# Recognition of a DUF1854 domain by a helical minibinder

A tryptophan sits in a loop of the bacterial DUF1854 domain-containing protein, just beyond a phenylalanine and a proline. That protein was the target here, and an 81-residue minibinder was mutated against it, each mutant being made from and compared with the best design so far. All structures were predicted, and every statement about binding rests on a computed assessment of those interfaces rather than on measurement.

Target sequence: MTKNTYTFNKKIQLIQCPDGKAGIRRKRKDGQQEDVHARIVRCFPWQHQSRFISIRDPKGKEVALLESLDQIDDAEIRNMLAMEMEAINYVPQILQIESIHDEAQLYNWKVVTTAGKRQFFMRRNESPRQLANEGLLMKDISGDRYFIKSLEDLDRESKDKLWIYLD

Starting binder: GKVDILDAMVSFEIAMEPDDPDEEKAMDKLRKWFLKKKKNGEDDDEIEKSLKKEIKGDYDDNIKKLFTLFFEYLQYLKENQ

Structure prediction before any mutation:
């Protein structure tokens, strides 16, 4: 239930969805209100992470820009955003690939990362995005991201497991 | 020490999450622009100067926003090395 809100303007409110995550309450074209999940993006991820926070809808469109979390008087909404910001844009570096198993509709990755061991699933039809240094950025089915800094620097066994994406 | 612009570009790509096709296209354009400069043999200082010229253009879109953010990231790295 969305008991606490923060209103950006007459049409757009920041709410807490039933799952505890951030949401946007807005009017649809037919005049009815809808609640959708918000996506929280830092505009300056390398500096004071509480400044210039972009609030985006599920399609990635920016619907509001917060200059600071301090703009939000409601402590519960402010804490919700702080928790989401602690979690977002964290991208572990894959140091070693232990396995990639084909499980029918998904590839099951087990990896060693800078944040410890991780297991995640990728859809078969999604390809990693190539980085400027020929590294790879992966996005799992939950939206969490992982990256390989450089394919050249991976051990041979890890590199061999990437055959499904290199051909 | 001096900032390695390739490392900075990669770190920037990882930190910036393109969430829709327009943002993905803008990131691809930045990456292609960057790689073209490297292919032409430009050093890090030349690339940074070129980037500064790109952000002074009168563009009001996701591409200019992204180039500006990358330039600001480079300045941040220089100041905090």
């Amino acid at each position: 239930m969305t008991k606490n809100t923060y209103t950006f303007n007459k049409k757009i409110q920041l709410i807490q969805c039933p799952d505890g995550k951030a949401g946007i309450r807005r009017k649809r074209k037919d005049g009815q209100q809808e609640d959708v999940h918000a996506r929280i993006v830092r505009c300056f991820p390398w500096q004071h992470q509480s400044r210039f926070i972009s609030i985006r809808d599920p399609k990635g469109k920016e619907v509001a820009l917060l200059e600071s979390l301090d703009q939000i008087d409601d402590a519960e909404i402010r804490n919700m955003l702080a928790m989401e910001m602690e979690a977002i844009n964290y991208v572990p570096q894959i140091l070693q690939i232990e396995s990639i198993h084909d499980e029918a509709q998904l590839y099951n990755w087990k990896v060693v990362t800078t944040a410890g061991k991780r297991q995640f699933f990728m859809r078969r039809n999604e390809s990693p995005r190539q980085l400027a240094n020929e590294g790879l950025l992966m996005k799992d089915i939950s939206g969490d991201r992982y990256f390989i800094k450089s394919l050249e620097d991976l051990d041979r066994e890890s590199k061999d497991k990437l055959w499904i994406y290199l051909d | 020490g001096k900032v390695d612009i390739l490392d900075a570009m990669v770190s920037f790509e990882i930190a910036m999450e393109p969430d829709d096709p327009d943002e993905e296209k803008a990131m691809d354009k930045l990456r292609k622009w960057f790689l073209k400069k490297k292919k032409n043999g430009e050093d890090d200082d030349e690339i940074e100067k070129s980037l500064k010229k790109e952000i002074k253009g009168d563009y009001d879109d996701n591409i200019k926003k992204l180039f500006t953010l990358f330039f600001e990231y480079l300045q941040y790295l220089k100041e905090n090395q």

The starting binder could not be placed on the target with confidence.

## 1. K65→N

With K65→N, in the binder's fourth helix, predicted affinity stayed about the same. Neither the lysine nor the shorter, neutral asparagine gave a reliable model of the complex, so there were no contacts to compare. K65 was retained.

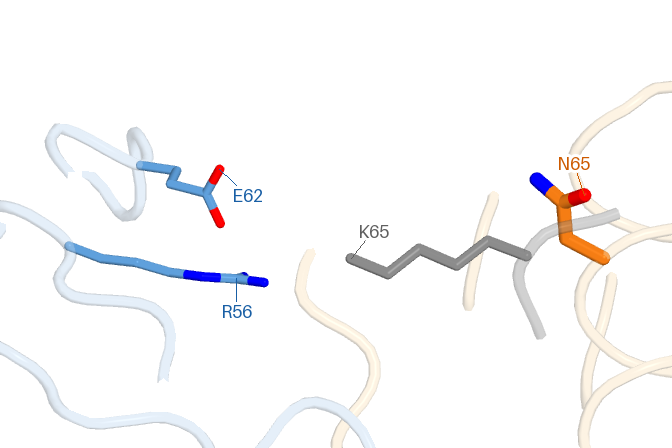
K65→N near target R56 and E62, with the old side chain gray, the new one orange and target residues blue, as in all the close-ups. Throughout, dashed lines are the polar contacts of just the one model drawn; the text counts only contacts that most of the models share.

## 2. E17→Y

Predicted affinity rose with E17→Y, in the loop after the binder's first helix. The previously unplaced binder now settled with its tyrosine against target R129, L137, M138, K139 and R145. An aromatic ring can lie along both hydrophobic side chains and the carbon stems of arginine and lysine, which may have helped here. This mutant became the best design so far.

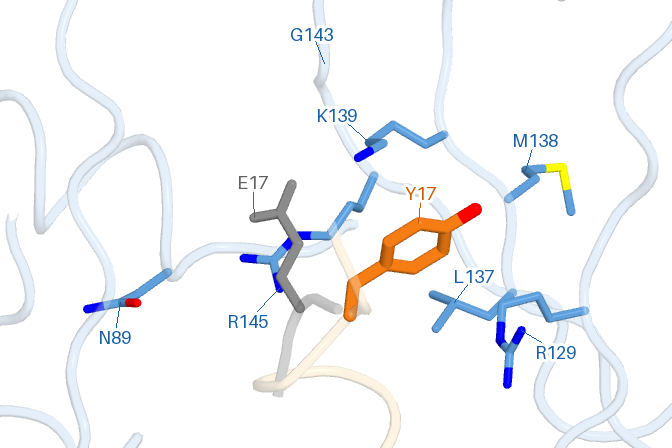
E17→Y among target residues including R129, L137, M138, K139 and R145.

## 3. Y76→F

Y76→F, in the fourth helix, left predicted affinity essentially unchanged. Both rings rested against target W46, suggesting that the tyrosine hydroxyl contributed little in this arrangement. The binder kept Y76.

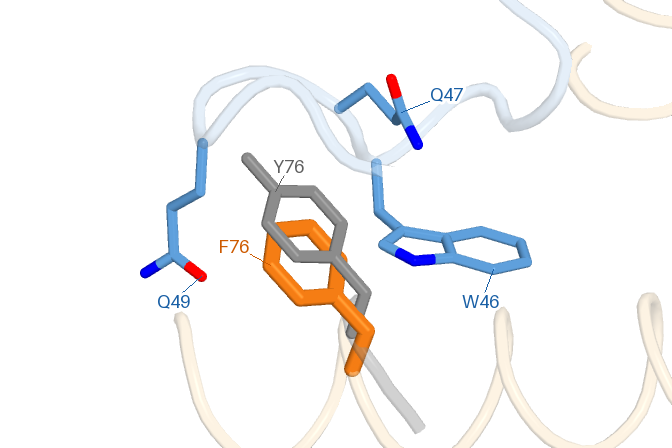
Y76→F with target W46, Q47 and Q49.

## 4. E13→R + E72→R

The double mutation E13→R + E72→R was expected to reduce affinity sharply. In the first helix, E13 had touched target L131 and A132 and formed a hydrogen bond to the A132 backbone. In the fourth, E72 had only grazed target F44. With both charges reversed, no dependable binding position remained. E13 had more contacts to lose, but neither mutation was tested alone, and both were discarded.

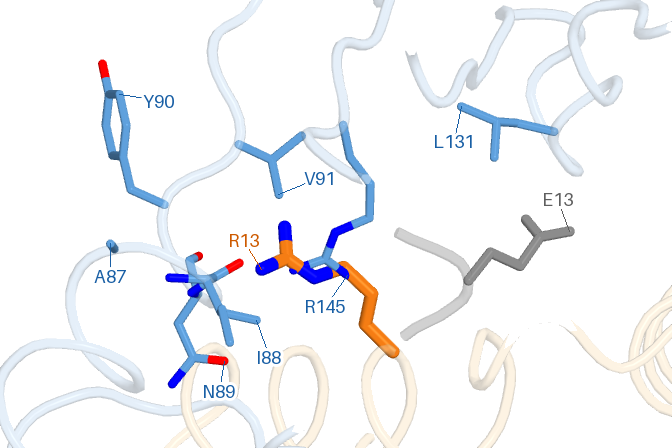
E13→R, with the mutant laid onto the earlier design's pose, near target residues including Y90, V91, L131 and R145.

## 5. V10→M

Predicted affinity fell when V10→M was made in the first helix. Valine had sat against target A132 and N133. Methionine kept N133 and reached L131 and K149 but left A132, while binder Y17 lost contact with target R129. The longer, more flexible side chain probably fitted this spot less well than compact valine, which stayed.

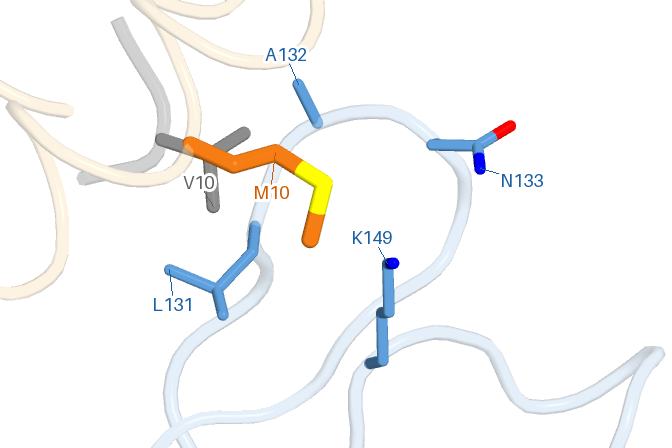
V10→M with target L131, A132, N133 and K149.

## 6. I14→Y + P18→Q

Together, I14→Y + P18→Q brought a steep fall in predicted affinity. I14, in the first helix, had nestled among target V91, L131, L137 and F147, with a backbone hydrogen bond to target R145. P18, in the following loop, had leaned on target R129. The mutant could not be placed reliably. Tyrosine may have crowded the hydrophobic cluster, although its effect could not be separated from that of the glutamine. Neither was kept.

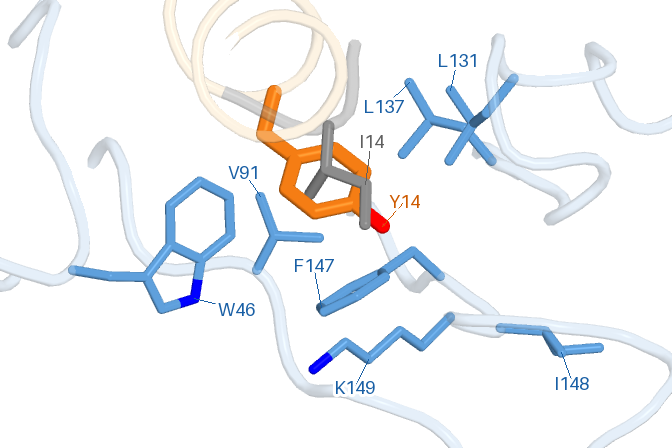
I14→Y amid target residues including V91, L131, L137 and F147.

## 7. I14→K

I14→K was expected to reduce affinity greatly. The isoleucine's contacts with target V91, L131, L137 and F147 gave way to an uncertain model of the complex. Burying a charged amine among nonpolar groups costs hydration without supplying a partner, and nearby target R145 carries the same charge. These were plausible reasons for the loss, and I14 remained.

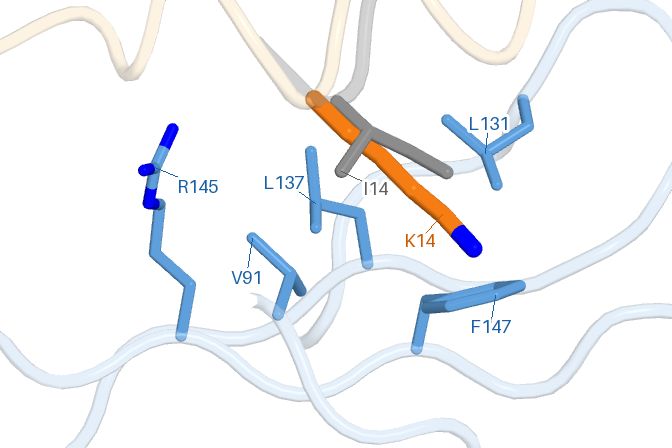
I14→K, with the mutant laid onto the earlier design's pose, beside target V91, L131, L137, R145 and F147.

## 8. D28→A

Predicted affinity hardly moved with D28→A, in the second helix. The aspartate had formed a salt bridge with target R129, whereas alanine made no lasting contact. Binder E24 came to lie against that arginine and may have compensated; salt bridges exposed to water also often yield little net energy. D28 was left in place.

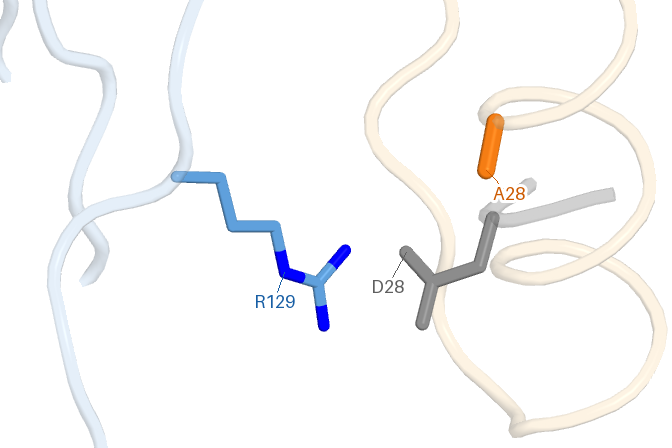
D28→A beside target R129.

## 9. A15→W

A15→W, at the end of the first helix, was expected to enhance affinity. Alanine had reached only target P45. Tryptophan contacted both P45 and W46 and added a backbone hydrogen bond with target R42. Binder M16 also met target F44, although binder E23 lost its salt bridge to target R56. The broad indole ring presumably covered more of the target's aromatic loop than a methyl group could. W15 joined Y17 in the best design so far.

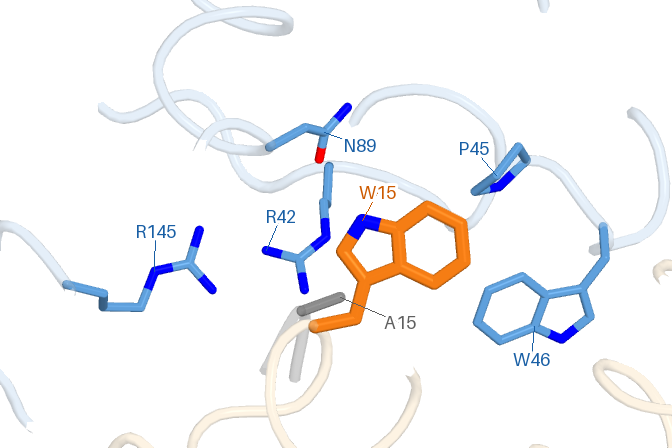
A15→W with target residues including R42, P45 and W46.

## 10. Y17→P

With Y17→P, predicted affinity fell. Tyrosine had spanned target R129, L137, M138, K139 and R145, but proline touched only R145, and neighbouring binder M16 moved from target F44 to P45. Proline has a short reach and restricts the backbone, either of which could have mattered in this loop. Y17 was retained.

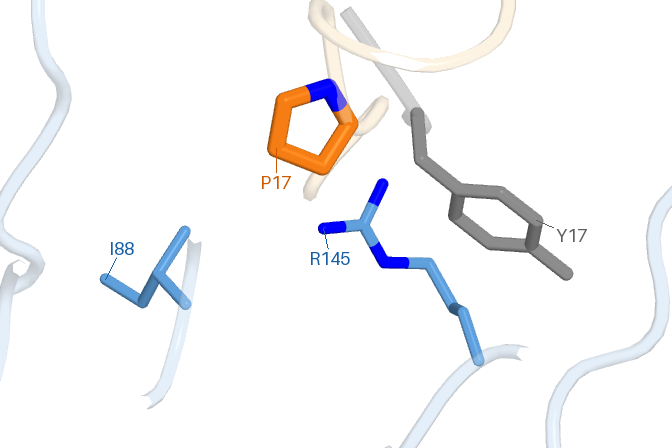
Y17→P, with the old binder laid onto the new pose, near target I88 and R145.

## 11. I14→F

Predicted affinity fell a long way with I14→F. Isoleucine had been in contact with target V91, L131 and F147, while the phenylalanine mutant had no trustworthy position on the target. Since both residues are nonpolar, hydrophobicity alone was apparently insufficient: a wide, flat ring may not have fitted where a branched chain did. The mutation was dropped.

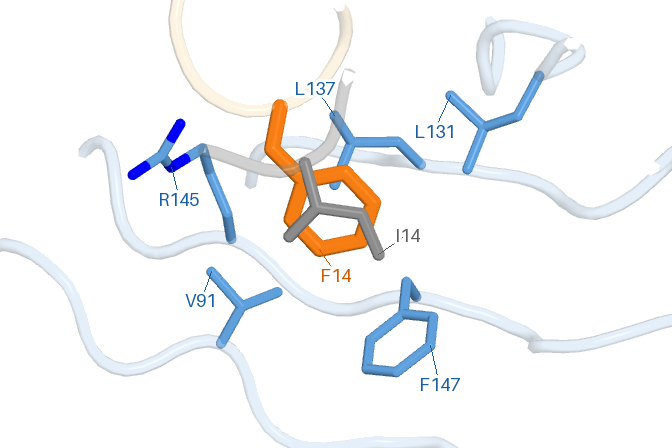
I14→F among target V91, L131, L137, R145 and F147.

## 12. I14→E

I14→E was expected to reduce affinity severely. The contacts with target V91, L131 and F147 again gave way to an unresolved binding position, even though glutamate might have paired with target R145. Taken with the lysine and phenylalanine mutants, this suggested that the site required both nonpolar character and a particular shape. Isoleucine stayed.

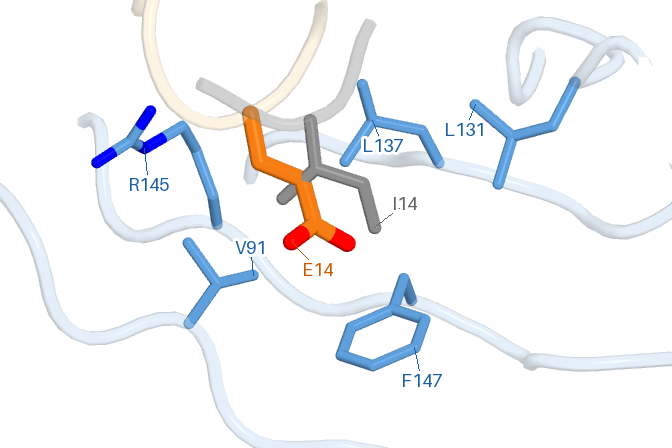
I14→E, with the mutant laid onto the earlier design's pose, near target V91, L131, L137, R145 and F147.

## 13. Y17→Q

Y17→Q made little difference to predicted affinity. The binder adopted another pose, however, with glutamine against target W46 and F147 instead of the tyrosine's patch around target R129, L137 and R145. Tyrosine was thus not indispensable, but the tie did not show that the two residues did the same job. The best design so far kept Y17.

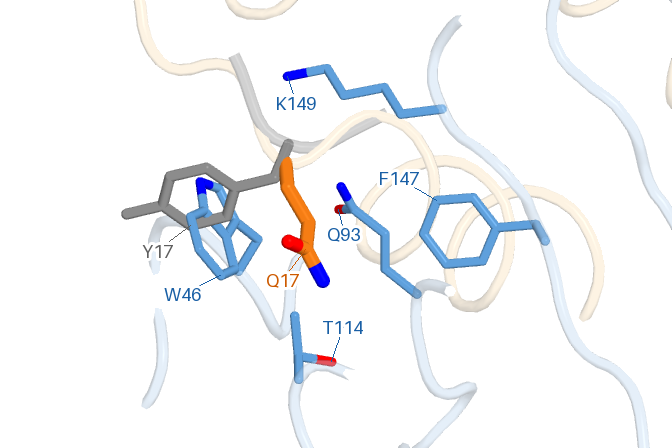
Y17→Q, with the old binder laid onto the new pose, near target residues including W46 and F147.

## 14. P18→V

Predicted affinity rose with the loop mutation P18→V. Proline had lain against target R129, while valine only brushed target R145, so its own contacts did not explain the gain.

The whole binder shifted. Its W15 gained target Y90 and V91, and its F12 moved from target W46 to F44. Binder E13 no longer rested against target A132, nor binder Y17 against target L137. Removing the proline's constraint may have let the helix and loop settle more favorably. V18 was carried forward.

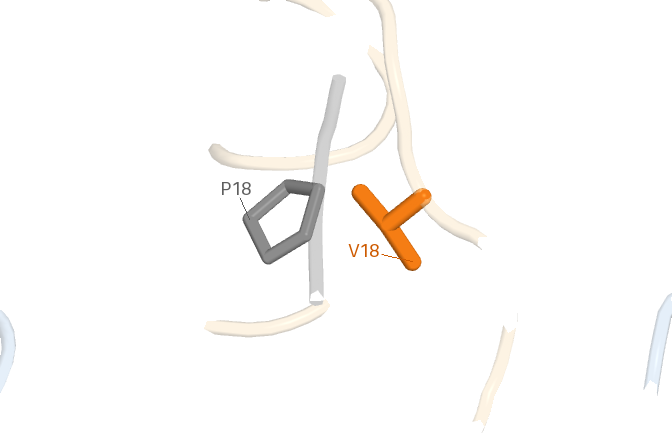
P18→V, with the old binder laid onto the new pose and no target residue close enough to be drawn.

## 15. L6→A

L6→A, early in the first helix, was expected to reduce affinity. Leucine had reached target A132 and N133, whereas alanine held no consistent contact. Binder W15 also lost target Y90, binder M16 lost target C43, and binder F12 returned from target F44 to W46. New contacts by binder Y17 with target I88 and binder Y76 with target W46 did not make up the difference. A longer side chain probably steadied this end of the helix, and L6 was kept.

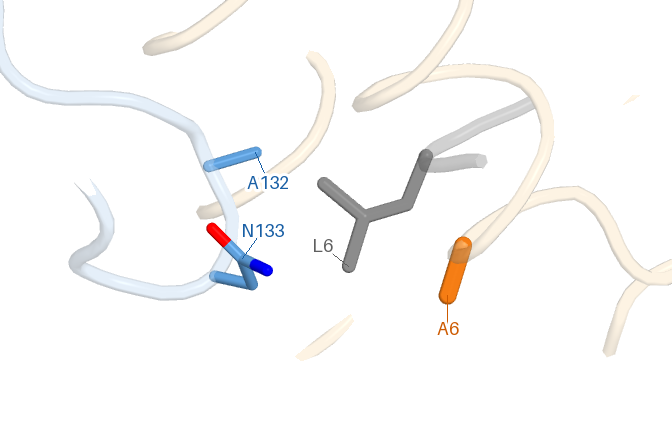
L6→A beside target A132 and N133.

## 16. R31→E

Predicted affinity fell sharply with R31→E, in the second helix. Arginine had lain along target L131 and A132 and formed a hydrogen bond to the backbone of target Q130. Glutamate instead made a salt bridge with target R129 and a hydrogen bond to the A132 backbone, and binder E13 also paired with R129.

Farther away, binder Y17 lost a backbone hydrogen bond with target C43, binder L69 left that cysteine, and binder D22 lost its salt bridge to target K61. The new charge pairs may have drawn the binder away from a better overall fit. R31 stayed.

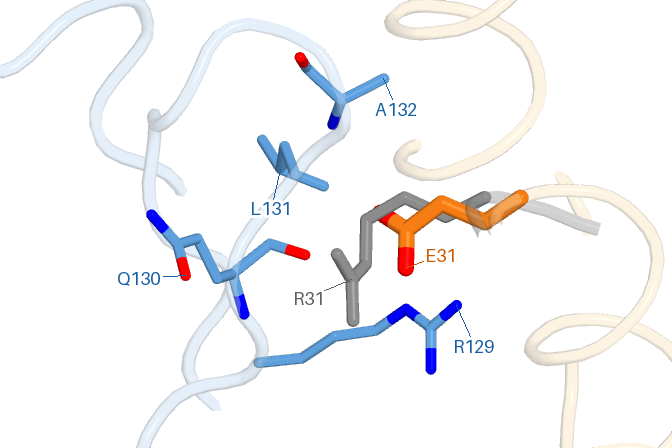
R31→E with target R129, Q130, L131 and A132.

## 17. F12→M + I63→L

F12→M + I63→L was expected to enhance affinity. In the first helix, phenylalanine had contacted target F44, and methionine met target W46 instead. Position 63, in the fourth helix, had no persistent target contact with either residue. Binder S11 also reached target W46, and binder Y73 formed a hydrogen bond to it. Binder Y17 gained target R39 while losing its backbone bond with target C43.

Flexible methionine may have helped the binder close around the target's tryptophan, but an indirect effect of L63 could not be excluded. Both mutations entered the best design so far.

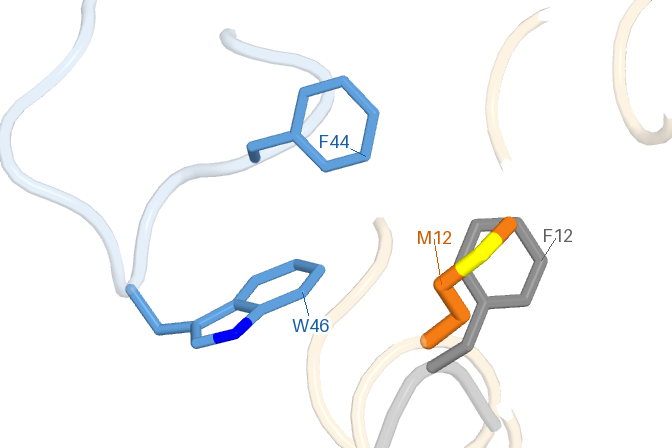
F12→M with target F44 and W46.

## 18. L6→K

Predicted affinity held roughly level with L6→K. Lysine touched target A132 and N133 just as leucine had. Elsewhere, binder Y76 exchanged target Q49 for H48, and binder Y73 lost target Q47. Given the loss with alanine, reach seemed to matter more than charge at position 6, where lysine's carbon stem could stand in for leucine. L6 was retained.

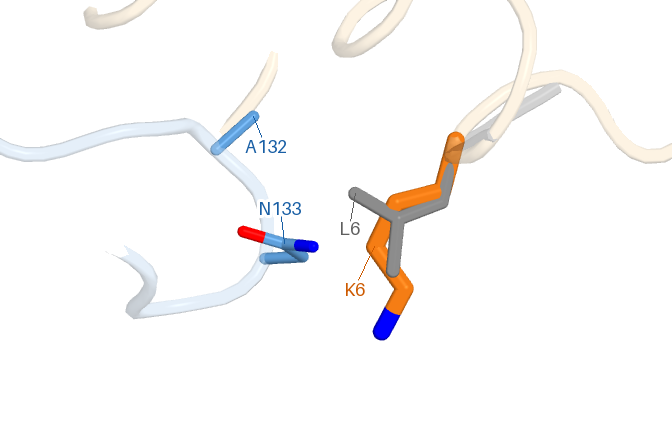
L6→K beside target A132 and N133.

## What the predictions favor

The best design overall was mutant 17, carrying F12→M + A15→W + E17→Y + P18→V + I63→L. Its predicted affinity was far above that of the starting binder, and its interface was modelled with confidence.

Final binder: GKVDILDAMVSMEIWMYVDDPDEEKAMDKLRKWFLKKKKNGEDDDEIEKSLKKEIKGDYDDNLKKLFTLFFEYLQYLKENQ

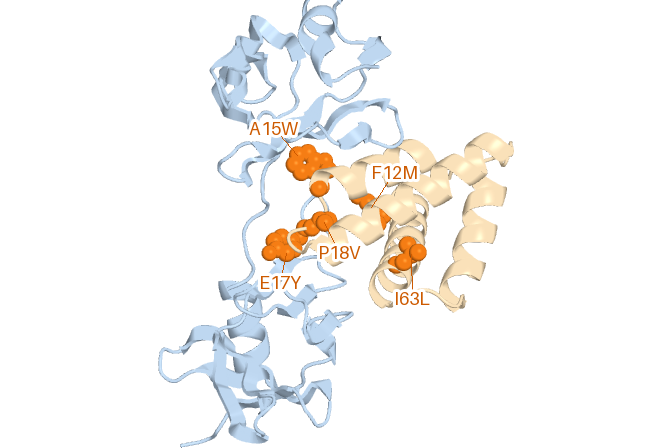
The final complex, with the target pale blue, the binder pale orange and the side chains that differ from the start as orange spheres.

The binder's first helix carried the core of the interface. The predictions favored branched, nonpolar I14 against target V91, L131 and F147, and large, aromatic W15 against target W46, I88, Y90 and V91. Binder S11, M12 and Y73 further surrounded target W46, with methionine supported only in combination with L63. Beside target A132 and N133, the preference was for compact valine at binder position 10 and a long side chain, leucine or lysine, at position 6.

In the binder's loop, tyrosine at 17 was favored over glutamate or proline and finally lay against target R39, V41 and R56, although glutamine had matched it in another pose. Valine was preferred to proline at 18. In the second helix, the models favored R31 along target Q130, L131 and A132, despite the like charge of nearby target R129.

The predictions argued most strongly against charge or an aromatic ring at binder position 14, glutamate at 31, and arginines at 13 and 72 together. They also disfavored shortening residue 6 to alanine or lengthening residue 10 to methionine. Close nonpolar fit appeared to count for more than salt bridges to target R129: removing one cost little, and gaining others accompanied a large predicted loss.